# Nanobody variants against a PqqD family protein

The target is a PqqD family protein from Rothia kristinae.

Target sequence: MSTEHASEEVPLPPFRVSPRTAWVDSRAQAQLCYVARPPEVGPQTLTGPGRALWLSWADGEPFDAGVRRLAREYGAPVQTVAADAEALARQLLDLGLLEPLGEPEMPGRD

Starting nanobody, numbered sequentially rather than by an antibody scheme: QLQLVESGGGLVQAGGSMRLSCAASGTILFYYMGWHRQAPGKQRELVARIFPDRINYDDSVKGRFTISRDNTKNTVYLQMNSLKVEDTAVYYCAAFSLFSVRRSGDDFQYWGQGTQVTVSS

This is the structural model for those sequences.
Amino acid sequence: MSTEHASEEVPLPPFRVSPRTAWVDSRAQAQLCYVARPPEVGPQTLTGPGRALWLSWADGEPFDAGVRRLAREYGAPVQTVAADAEALARQLLDLGLLEPLGEPEMPGRD
Amino acid sequence: QLQLVESGGGLVQAGGSMRLSCAASGTILFYYMGWHRQAPGKQRELVARIFPDRINYDDSVKGRFTISRDNTKNTVYLQMNSLKVEDTAVYYCAAFSLFSVRRSGDDFQYWGQGTQVTVSS
Repeated sequence: MSTEHASEEVPLPPFRVSPRTAWVDSRAQAQLCYVARPPEVGPQTLTGPGRALWLSWADGEPFDAGVRRLAREYGAPVQTVAADAEALARQLLDLGLLEPLGEPEMPGRD
Repeated sequence: QLQLVESGGGLVQAGGSMRLSCAASGTILFYYMGWHRQAPGKQRELVARIFPDRINYDDSVKGRFTISRDNTKNTVYLQMNSLKVEDTAVYYCAAFSLFSVRRSGDDFQYWGQGTQVTVSS
């Protein structure tokens, strides 16, 4: 049961919603966003500020703009919201629902 | 890593009131919190959920129970009024981070140990 590597704290890379991610924002009574990357990652759900951040990132809003808007909405310090947003982004990157921006891995001559 | 401790349970007459507390080991500002209950021999069932911006109640308790939160004390409350014998159960506090994806199902991340509520007629 491991929750983190104590010796690792790497910067969050720039990222985007993966083009392979399927998602839908539910409009029914529950305010849920379903995200998946079939077949490897089945449906996951986001609600509240996590849903808001997903929608912000899917819409291409910069990370810090979404964080500031959310902090204002909840009356919370920006740094607190940024830390939580970063944790969510890392979880989504680990699942492959978000992917890093930048060059794909490019082996020298392969 | 969030630890939850319930308190406030005990014996109460039908028609009476009782307030449960759930103390968290850290900030609850960005968790949605819930109360569940389990009567002997029954499945655990949702009683109430509280988000930063909304509250949901099970139909069986709506109008009688009130969930609330105090972010400065990192505590969630369940005020139970007009108690019925059917409300007898162990009540559990539960939490899920609002900055996490939820896997399918009803997976709250953190659970308390429970507090017994017994309603006598």

Every structure and outcome here is a computed prediction, and no binding has been measured.

## 1. G105L

Binder G105, in CDR3, has no lasting contact with the target. What happens when it becomes leucine?

Result: The variant outperforms the starting design in silico and becomes the baseline, the design on which further changes are made. L105 rests against target L32 and T45, both in strands. It probably covers nonpolar surface that glycine cannot reach.

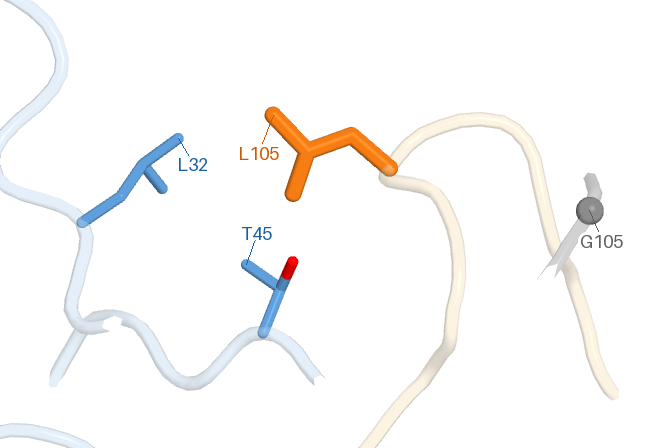
G105L near target L32 and T45, with the old binder laid onto the new pose (old side chain gray, new one orange, target residues blue). Throughout, dashed lines are the polar contacts of just the one model drawn; the description keeps to bonds found in a majority of the models.

## 2. F30I

In CDR1, binder F30 nestles against target Y74, A76 and V81. Can isoleucine take the place of its ring?

Result: F30I underperforms the baseline by a wide margin in silico and is dropped. The nanobody can no longer be placed reliably on the target. Isoleucine is hydrophobic too, so its shorter, branched shape is the likely problem.

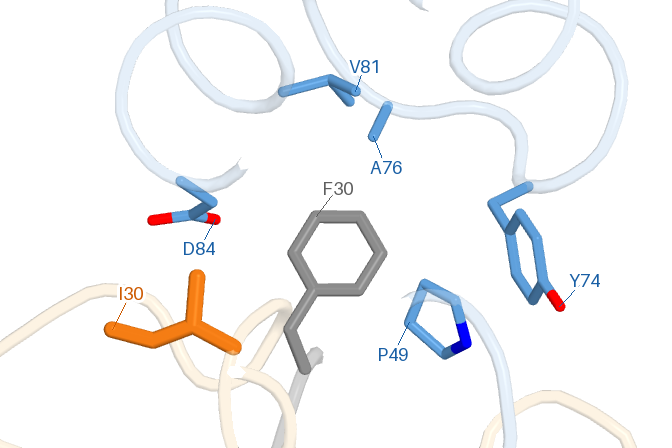
F30I with target P49, Y74, A76, V81 and D84.

## 3. F30M

How does a flexible methionine fare in place of binder F30, against the same target residues Y74, A76 and V81?

Result: It underperforms in silico, though less severely than isoleucine, and F30 stays. M30 meets target P49 and Y74 but not A76 or V81, while binder L29 picks up A76. An unbranched chain seems able to adapt to this patch without covering it as the ring does.

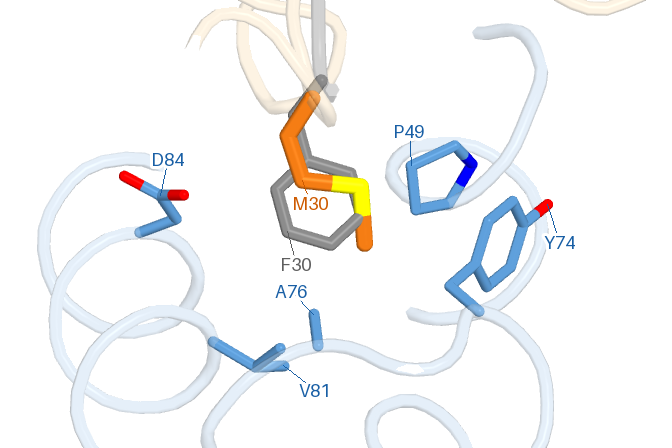
F30M beside target P49, Y74, A76 and V81.

## 4. D53I/S100V

Binder D53, in CDR2, grazes target Q31, and binder S100, in CDR3, brushes target T45, L46, L88 and Q91. What if both become hydrophobic?

Result: The pair underperforms in silico and is not kept. I53 has no consistent partner, and V100 makes the same faint contacts as serine. Binder F99 gains contact with target L70, and binder V101 with target L92, but the new side chains themselves appear to bury little. Their separate effects cannot be read from this variant.

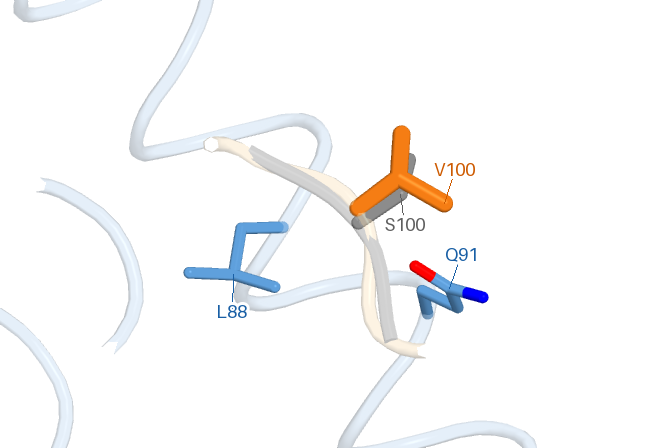
The S100V change of the pair, with target L88 and Q91.

## 5. S100V

With binder D53 left alone, what does valine do in place of S100, at the edge of target T45, L46, L88 and Q91?

Result: On its own, S100V also underperforms in silico, so serine stays. V100 only skims target T45 and Q91, although binder F99 again reaches target L70. The position may favor a small or polar side chain. This change could account for the previous result, which leaves the effect of D53I unknown.

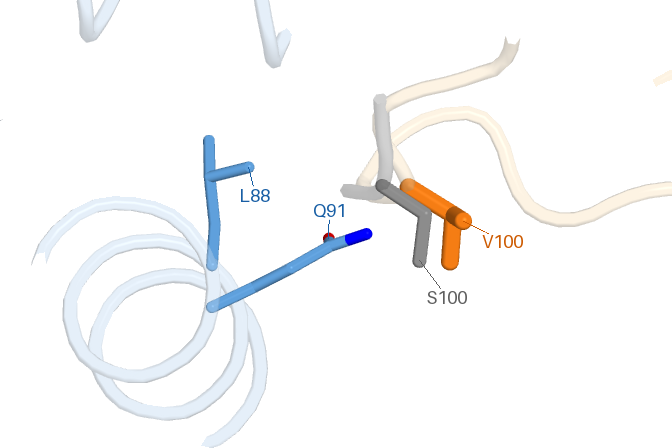
S100V alone, with target L88 and Q91.

## 6. F99R

Binder F99, in CDR3, lies against the target's helical residues P49, L53 and D84. How does arginine, which could pair with an aspartate, do here?

Result: The variant heavily underperforms in silico and is set aside. No dependable binding arrangement emerges. Putting a charge among largely nonpolar neighbors probably costs more than any attraction to target D84 returns.

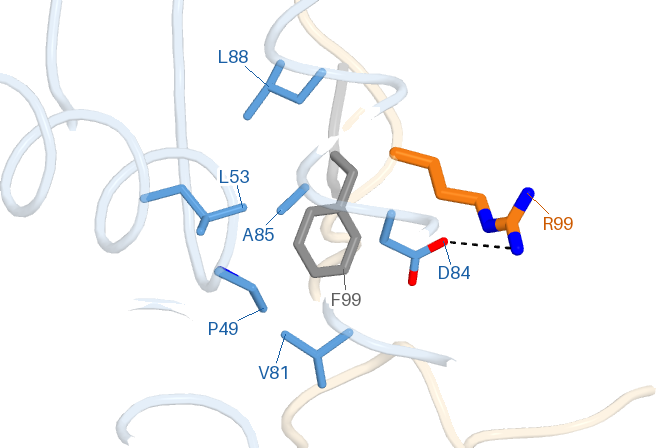
F99R among target P49, L53, V81, D84, A85 and L88.

## 7. D53Q

Binder D53 makes only glancing contact with target Q31. What follows when it becomes glutamine, which is longer and neutral but still polar?

Result: D53Q strongly outperforms the baseline in silico and is carried forward with G105L. Q53 merely grazes target Y74. Elsewhere, binder V101 gains contact with target L92, and binder R103 gains a backbone hydrogen bond to target T45. The contacts of Q53 do not explain so large a gain. Removing a negative charge facing an acidic target may let the whole nanobody settle better.

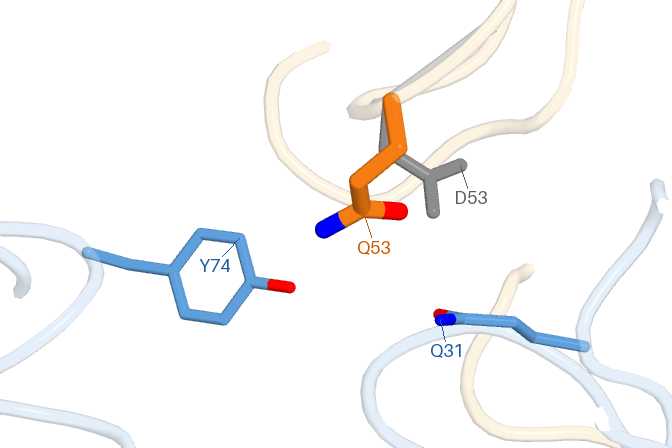
D53Q with target Q31 and Y74.

## 8. F99R with Q53 present

In the new baseline, binder F99 is surrounded by target P49, L53, V81, D84 and A85. How does arginine fare in this setting?

Result: Once more it underperforms severely in silico, and F99 is retained. The nanobody's placement is again uncertain, suggesting that the mismatch lies in this pocket, whether binder position 53 holds aspartate or glutamine.

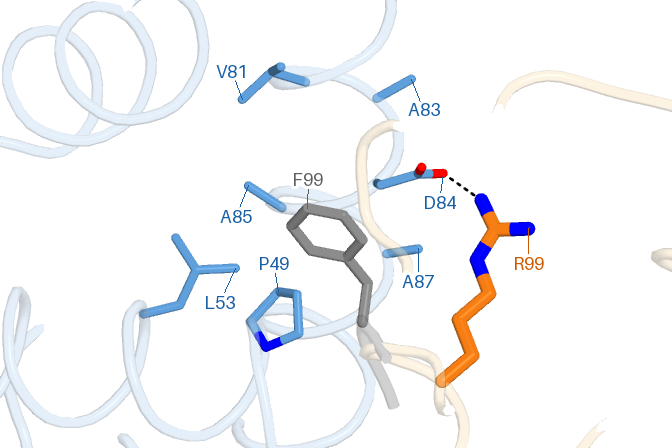
F99R with target residues including P49, L53, V81, D84 and A85.

## 9. S104T

Binder S104, in CDR3, lightly touches target T45. What does the extra methyl group of threonine do?

Result: S104T underperforms in silico and is discarded. T104 holds no stable contact, and binder R54 loses a hydrogen bond to the backbone of target Q29. Branching close to the main chain may shift the loop, though the contacts give no firm explanation.

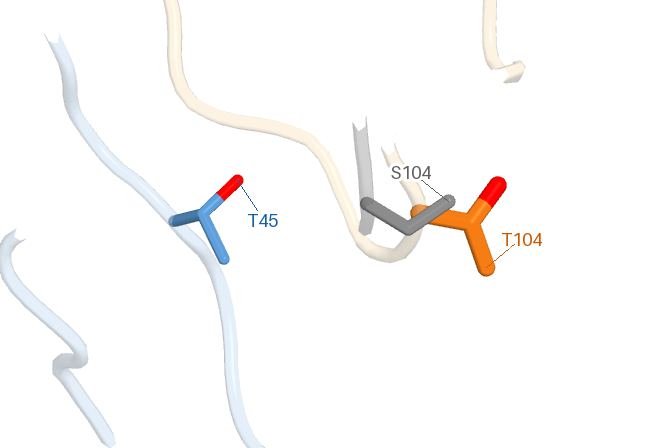
S104T next to target T45.

## 10. S100F

Binder S100 sits just within reach of target T45, L46, L88 and Q91. What is the effect of an aromatic ring here?

Result: This variant falls far behind, underperforming in silico, and serine remains. F100 does lean on target Q91. However, binder R54 loses its contact with target Q29, F99 its contact with target A85, and R103 its backbone hydrogen bond to target T45. Together with S100V, this suggests that bulk at position 100 disturbs the surrounding fit.

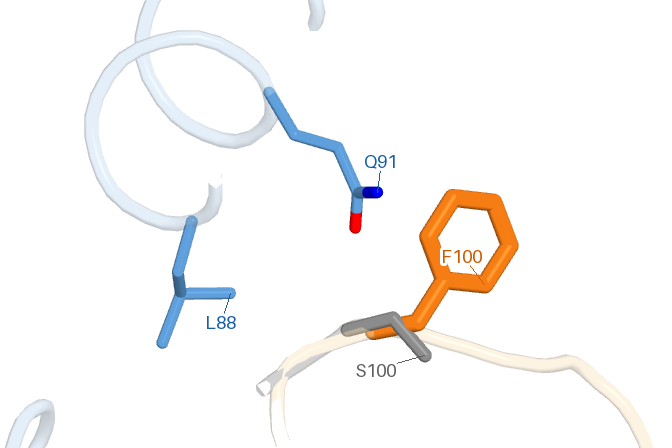
S100F with target L88 and Q91.

## 11. F99A

Binder F99 occupies the space among target P49, L53, V81, D84 and A85. Is a small nonpolar alanine enough?

Result: F99A greatly underperforms in silico and is not adopted. The prediction settles on no trustworthy complex. Since alanine adds no charge, losing the ring appears costly in itself, probably because the pocket is left empty.

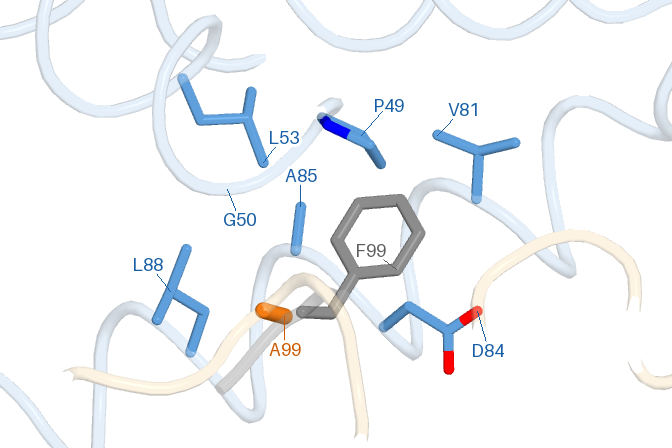
F99A laid onto the earlier design's pose, with target residues including P49, L53, V81, D84 and A85.

## 12. F30P

The ring of binder F30 contacts target Y74, A76 and V81. Can the compact ring of proline serve instead?

Result: The variant underperforms sharply in silico, with no reliable position on the target, so the baseline stands. Proline has little reach and may also bend CDR1. Along with isoleucine and methionine, it points to a preference for a large, flat side chain.

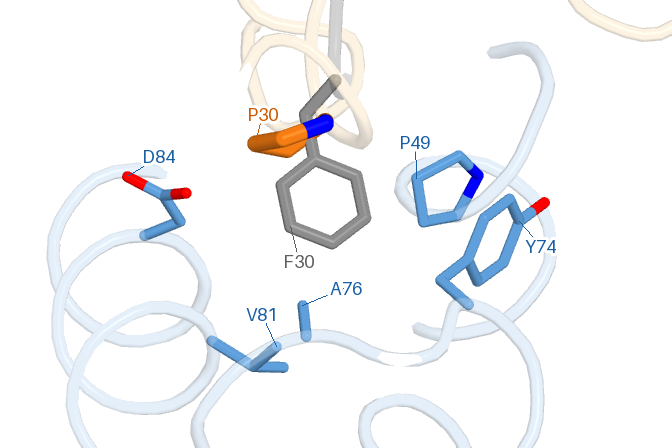
F30P near target P49, Y74, A76 and V81.

## 13. R103L

Binder R103, in CDR3, makes a backbone hydrogen bond to target T45. What happens with leucine in its place?

Result: In silico, R103L underperforms by a large amount, and arginine stays. The hydrogen bond is gone, and L103 only brushes target P43 and Q44. Arginine may help hold the loop along the target's strand, or its charge may suit the acidic target.

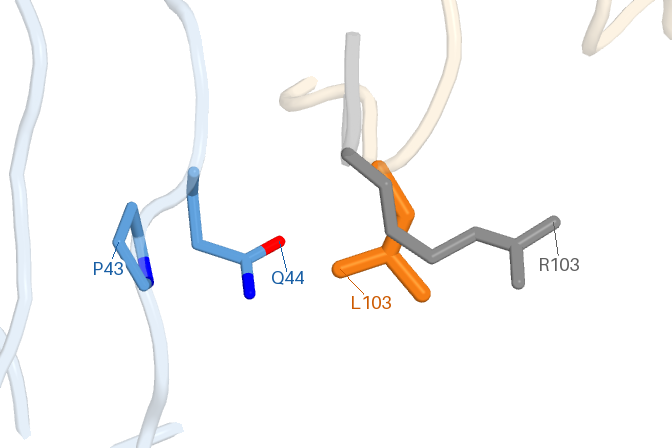
R103L with target P43 and Q44.

## 14. P52F/V101Q

Binder P52, in CDR2, grazes target Y74. Binder V101, in CDR3, tucks against target Q44, L46, Q91 and L92, with a backbone hydrogen bond to Q91. What comes of making the first aromatic and the second polar?

Result: The pair underperforms greatly in silico and is dropped. The nanobody docks differently, with F52 against target L88 and Q91 and Q101 hydrogen-bonded to the backbone of target G75. Losing valine's nonpolar fit may release the original arrangement, but either change could drive the move.

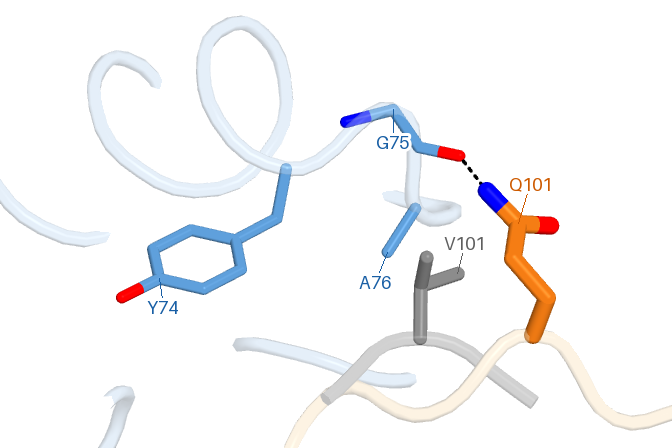
V101Q with target Y74, G75 and A76, the old binder laid onto the new pose.

## 15. L105G

Binder L105 now lies against target L32 and T47. With Q53 in place, what does a return to glycine do?

Result: The reversal underperforms by a wide margin in silico, so leucine is kept. G105 has no lasting contact, binder R54 loses both its packing and its hydrogen bond with target Q29, and binder R103 loses its bond to target T45. Leucine seems to steady the interface beyond its own neighbors.

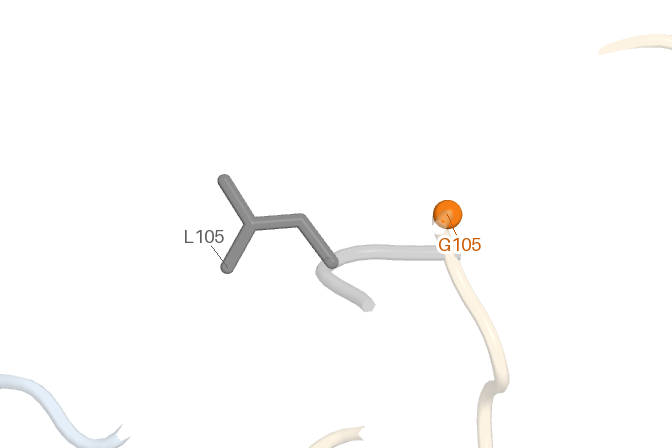
L105G with the old binder laid onto the new pose and no target residue near enough to draw.

## 16. Y32M/P52R

Binder Y32, in CDR1, has no regular target contact, while binder P52 just reaches target Y74. How do methionine at 32 and arginine at 52 fare together?

Result: They outperform the baseline in silico, and both are carried forward. R52 forms a salt bridge with target E73 and lies along target Y74, hydrogen-bonding to it. M32 still has no steady partner. Binder F51 gains contact with target P49, and R102 a backbone hydrogen bond to target T45, while R54 lets go of target Q29 and F99 of target A85. Arginine's match to this helix is the likelier source of the gain, but neither change is tested alone.

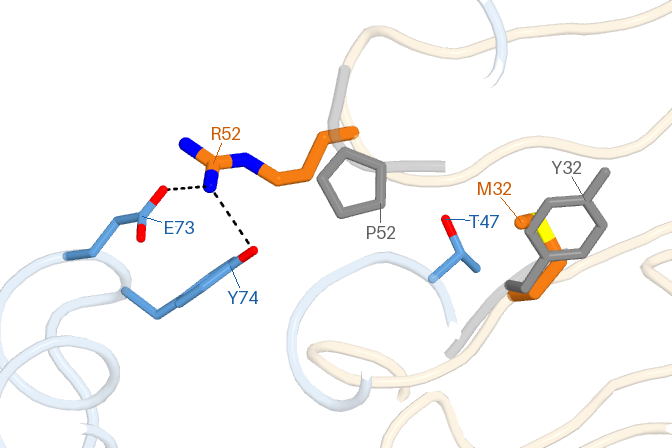
P52R and Y32M with target T47, E73 and Y74.

## 17. L98W

Binder L98, in CDR3, rests on target T47 and P49, and its backbone hydrogen-bonds to that of target G50. How does the larger tryptophan do?

Result: L98W underperforms drastically in silico and is left out. No convincing complex is predicted. With the two backbones so close, there is probably too little room for its double ring.

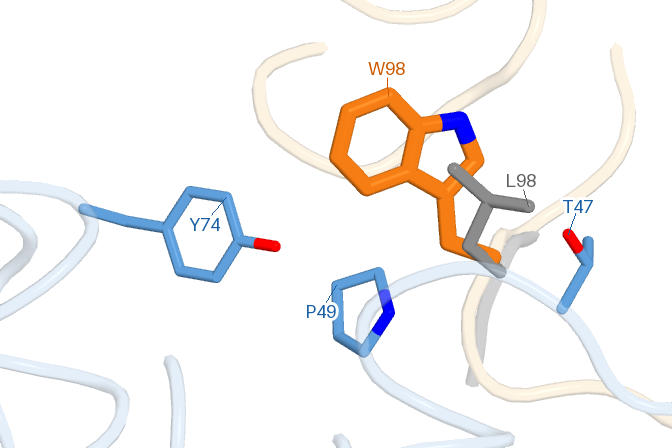
L98W with target T47, P49 and Y74.

## 18. R52V/V101W

Binder R52 engages target E73 and Y74, and binder V101 sits against target Q44, L46, Q91 and L92. What if the first shrinks to valine and the second grows to tryptophan?

Result: The combination heavily underperforms in silico, leaving the baseline as it is. V52 gives up arginine's interactions and only skims target T47 and G48. W101 contacts target Q44, Q91, L92 and L95 and hydrogen-bonds to Q91, but misses L46. Binder F51 loses target P49, while R54 regains its bond to the backbone of target Q29. The lost salt bridge is a plausible cause, though tryptophan's bulk may contribute.

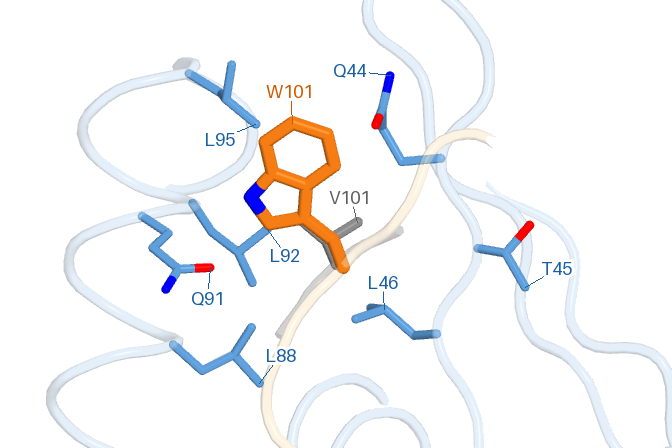
V101W among target residues including Q44, L46, Q91, L92 and L95.

## 19. L98S/V101T

Binder L98 covers target T47 and P49, and binder V101 meets target Q44, L46, Q91 and L92. What happens when both carry small side chains with a hydroxyl group?

Result: This variant underperforms substantially in silico and is not kept. S98 retains target P49 and the backbone bond with G50 but loses T47. T101 hydrogen-bonds to target Q44 and Q91 and keeps L46, but loses L92. Binder F99 also loses target V81, L105 loses target T47, and R102 loses a backbone hydrogen bond to target T45. The new polar bonds apparently do not repay the lost packing, although the two changes cannot be judged separately.

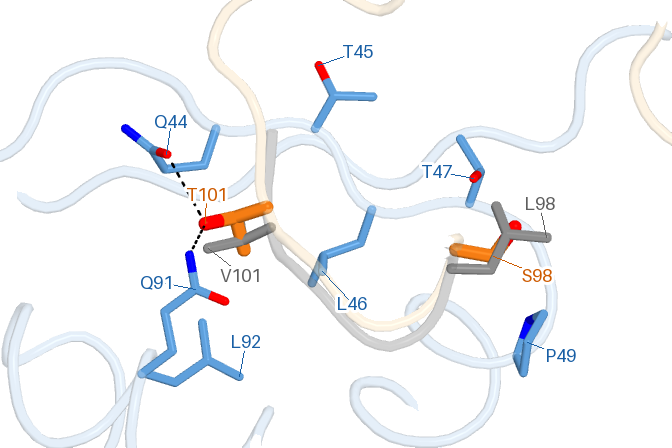
V101T and L98S with target Q44, T45, L46, T47, P49, Q91 and L92.

## What this target wants from a binder

The best design in the series is variant 16, which carries Y32M/P52R/D53Q/G105L. It far outperforms the start in silico, and its interface is predicted with confidence.

Final sequence: QLQLVESGGGLVQAGGSMRLSCAASGTILFYMMGWHRQAPGKQRELVARIFRQRINYDDSVKGRFTISRDNTKNTVYLQMNSLKVEDTAVYYCAAFSLFSVRRSLDDFQYWGQGTQVTVSS

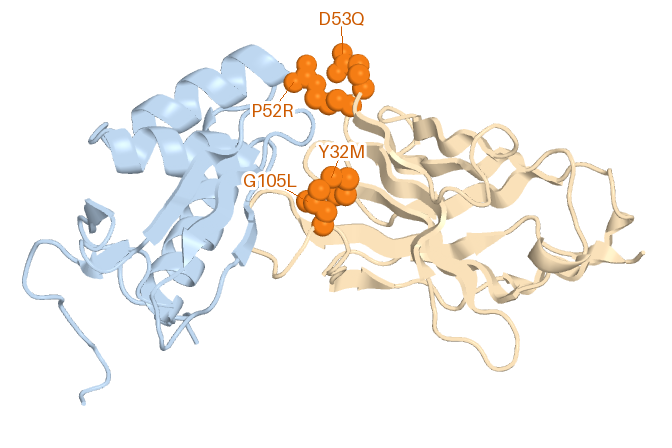
The whole final complex, with the target pale blue, the binder pale orange and the side chains that differ from the start as orange spheres.

The predictions favor an interface built around phenylalanines at binder positions 30 and 99. F30 covers target P49, Y74, A76 and V81, while F99 fits among target P49, L53, L70, V81 and D84. Medium-sized aliphatic side chains extend this core: binder L98 on target T47 and P49, V101 on target Q44, L46, Q91 and L92, and L105 on target L32 and T47. Backbone hydrogen bonds tie binder L98, V101 and R102 to target G50, Q91 and T45, respectively.

Around the core, the predictions favor polar residues on the binder: arginine at 52 facing target E73 and Y74, glutamine over aspartate at 53, arginine at 103, and small serines at 100 and 104. The value of M32 is unresolved.

They disfavor replacing either phenylalanine, putting tryptophan at 98, removing the side chain at 105, or adding bulk at 100 and 104 simply because the target is near. Polar replacements at 98 and 101 also look unfavorable, though that evidence comes only from paired changes.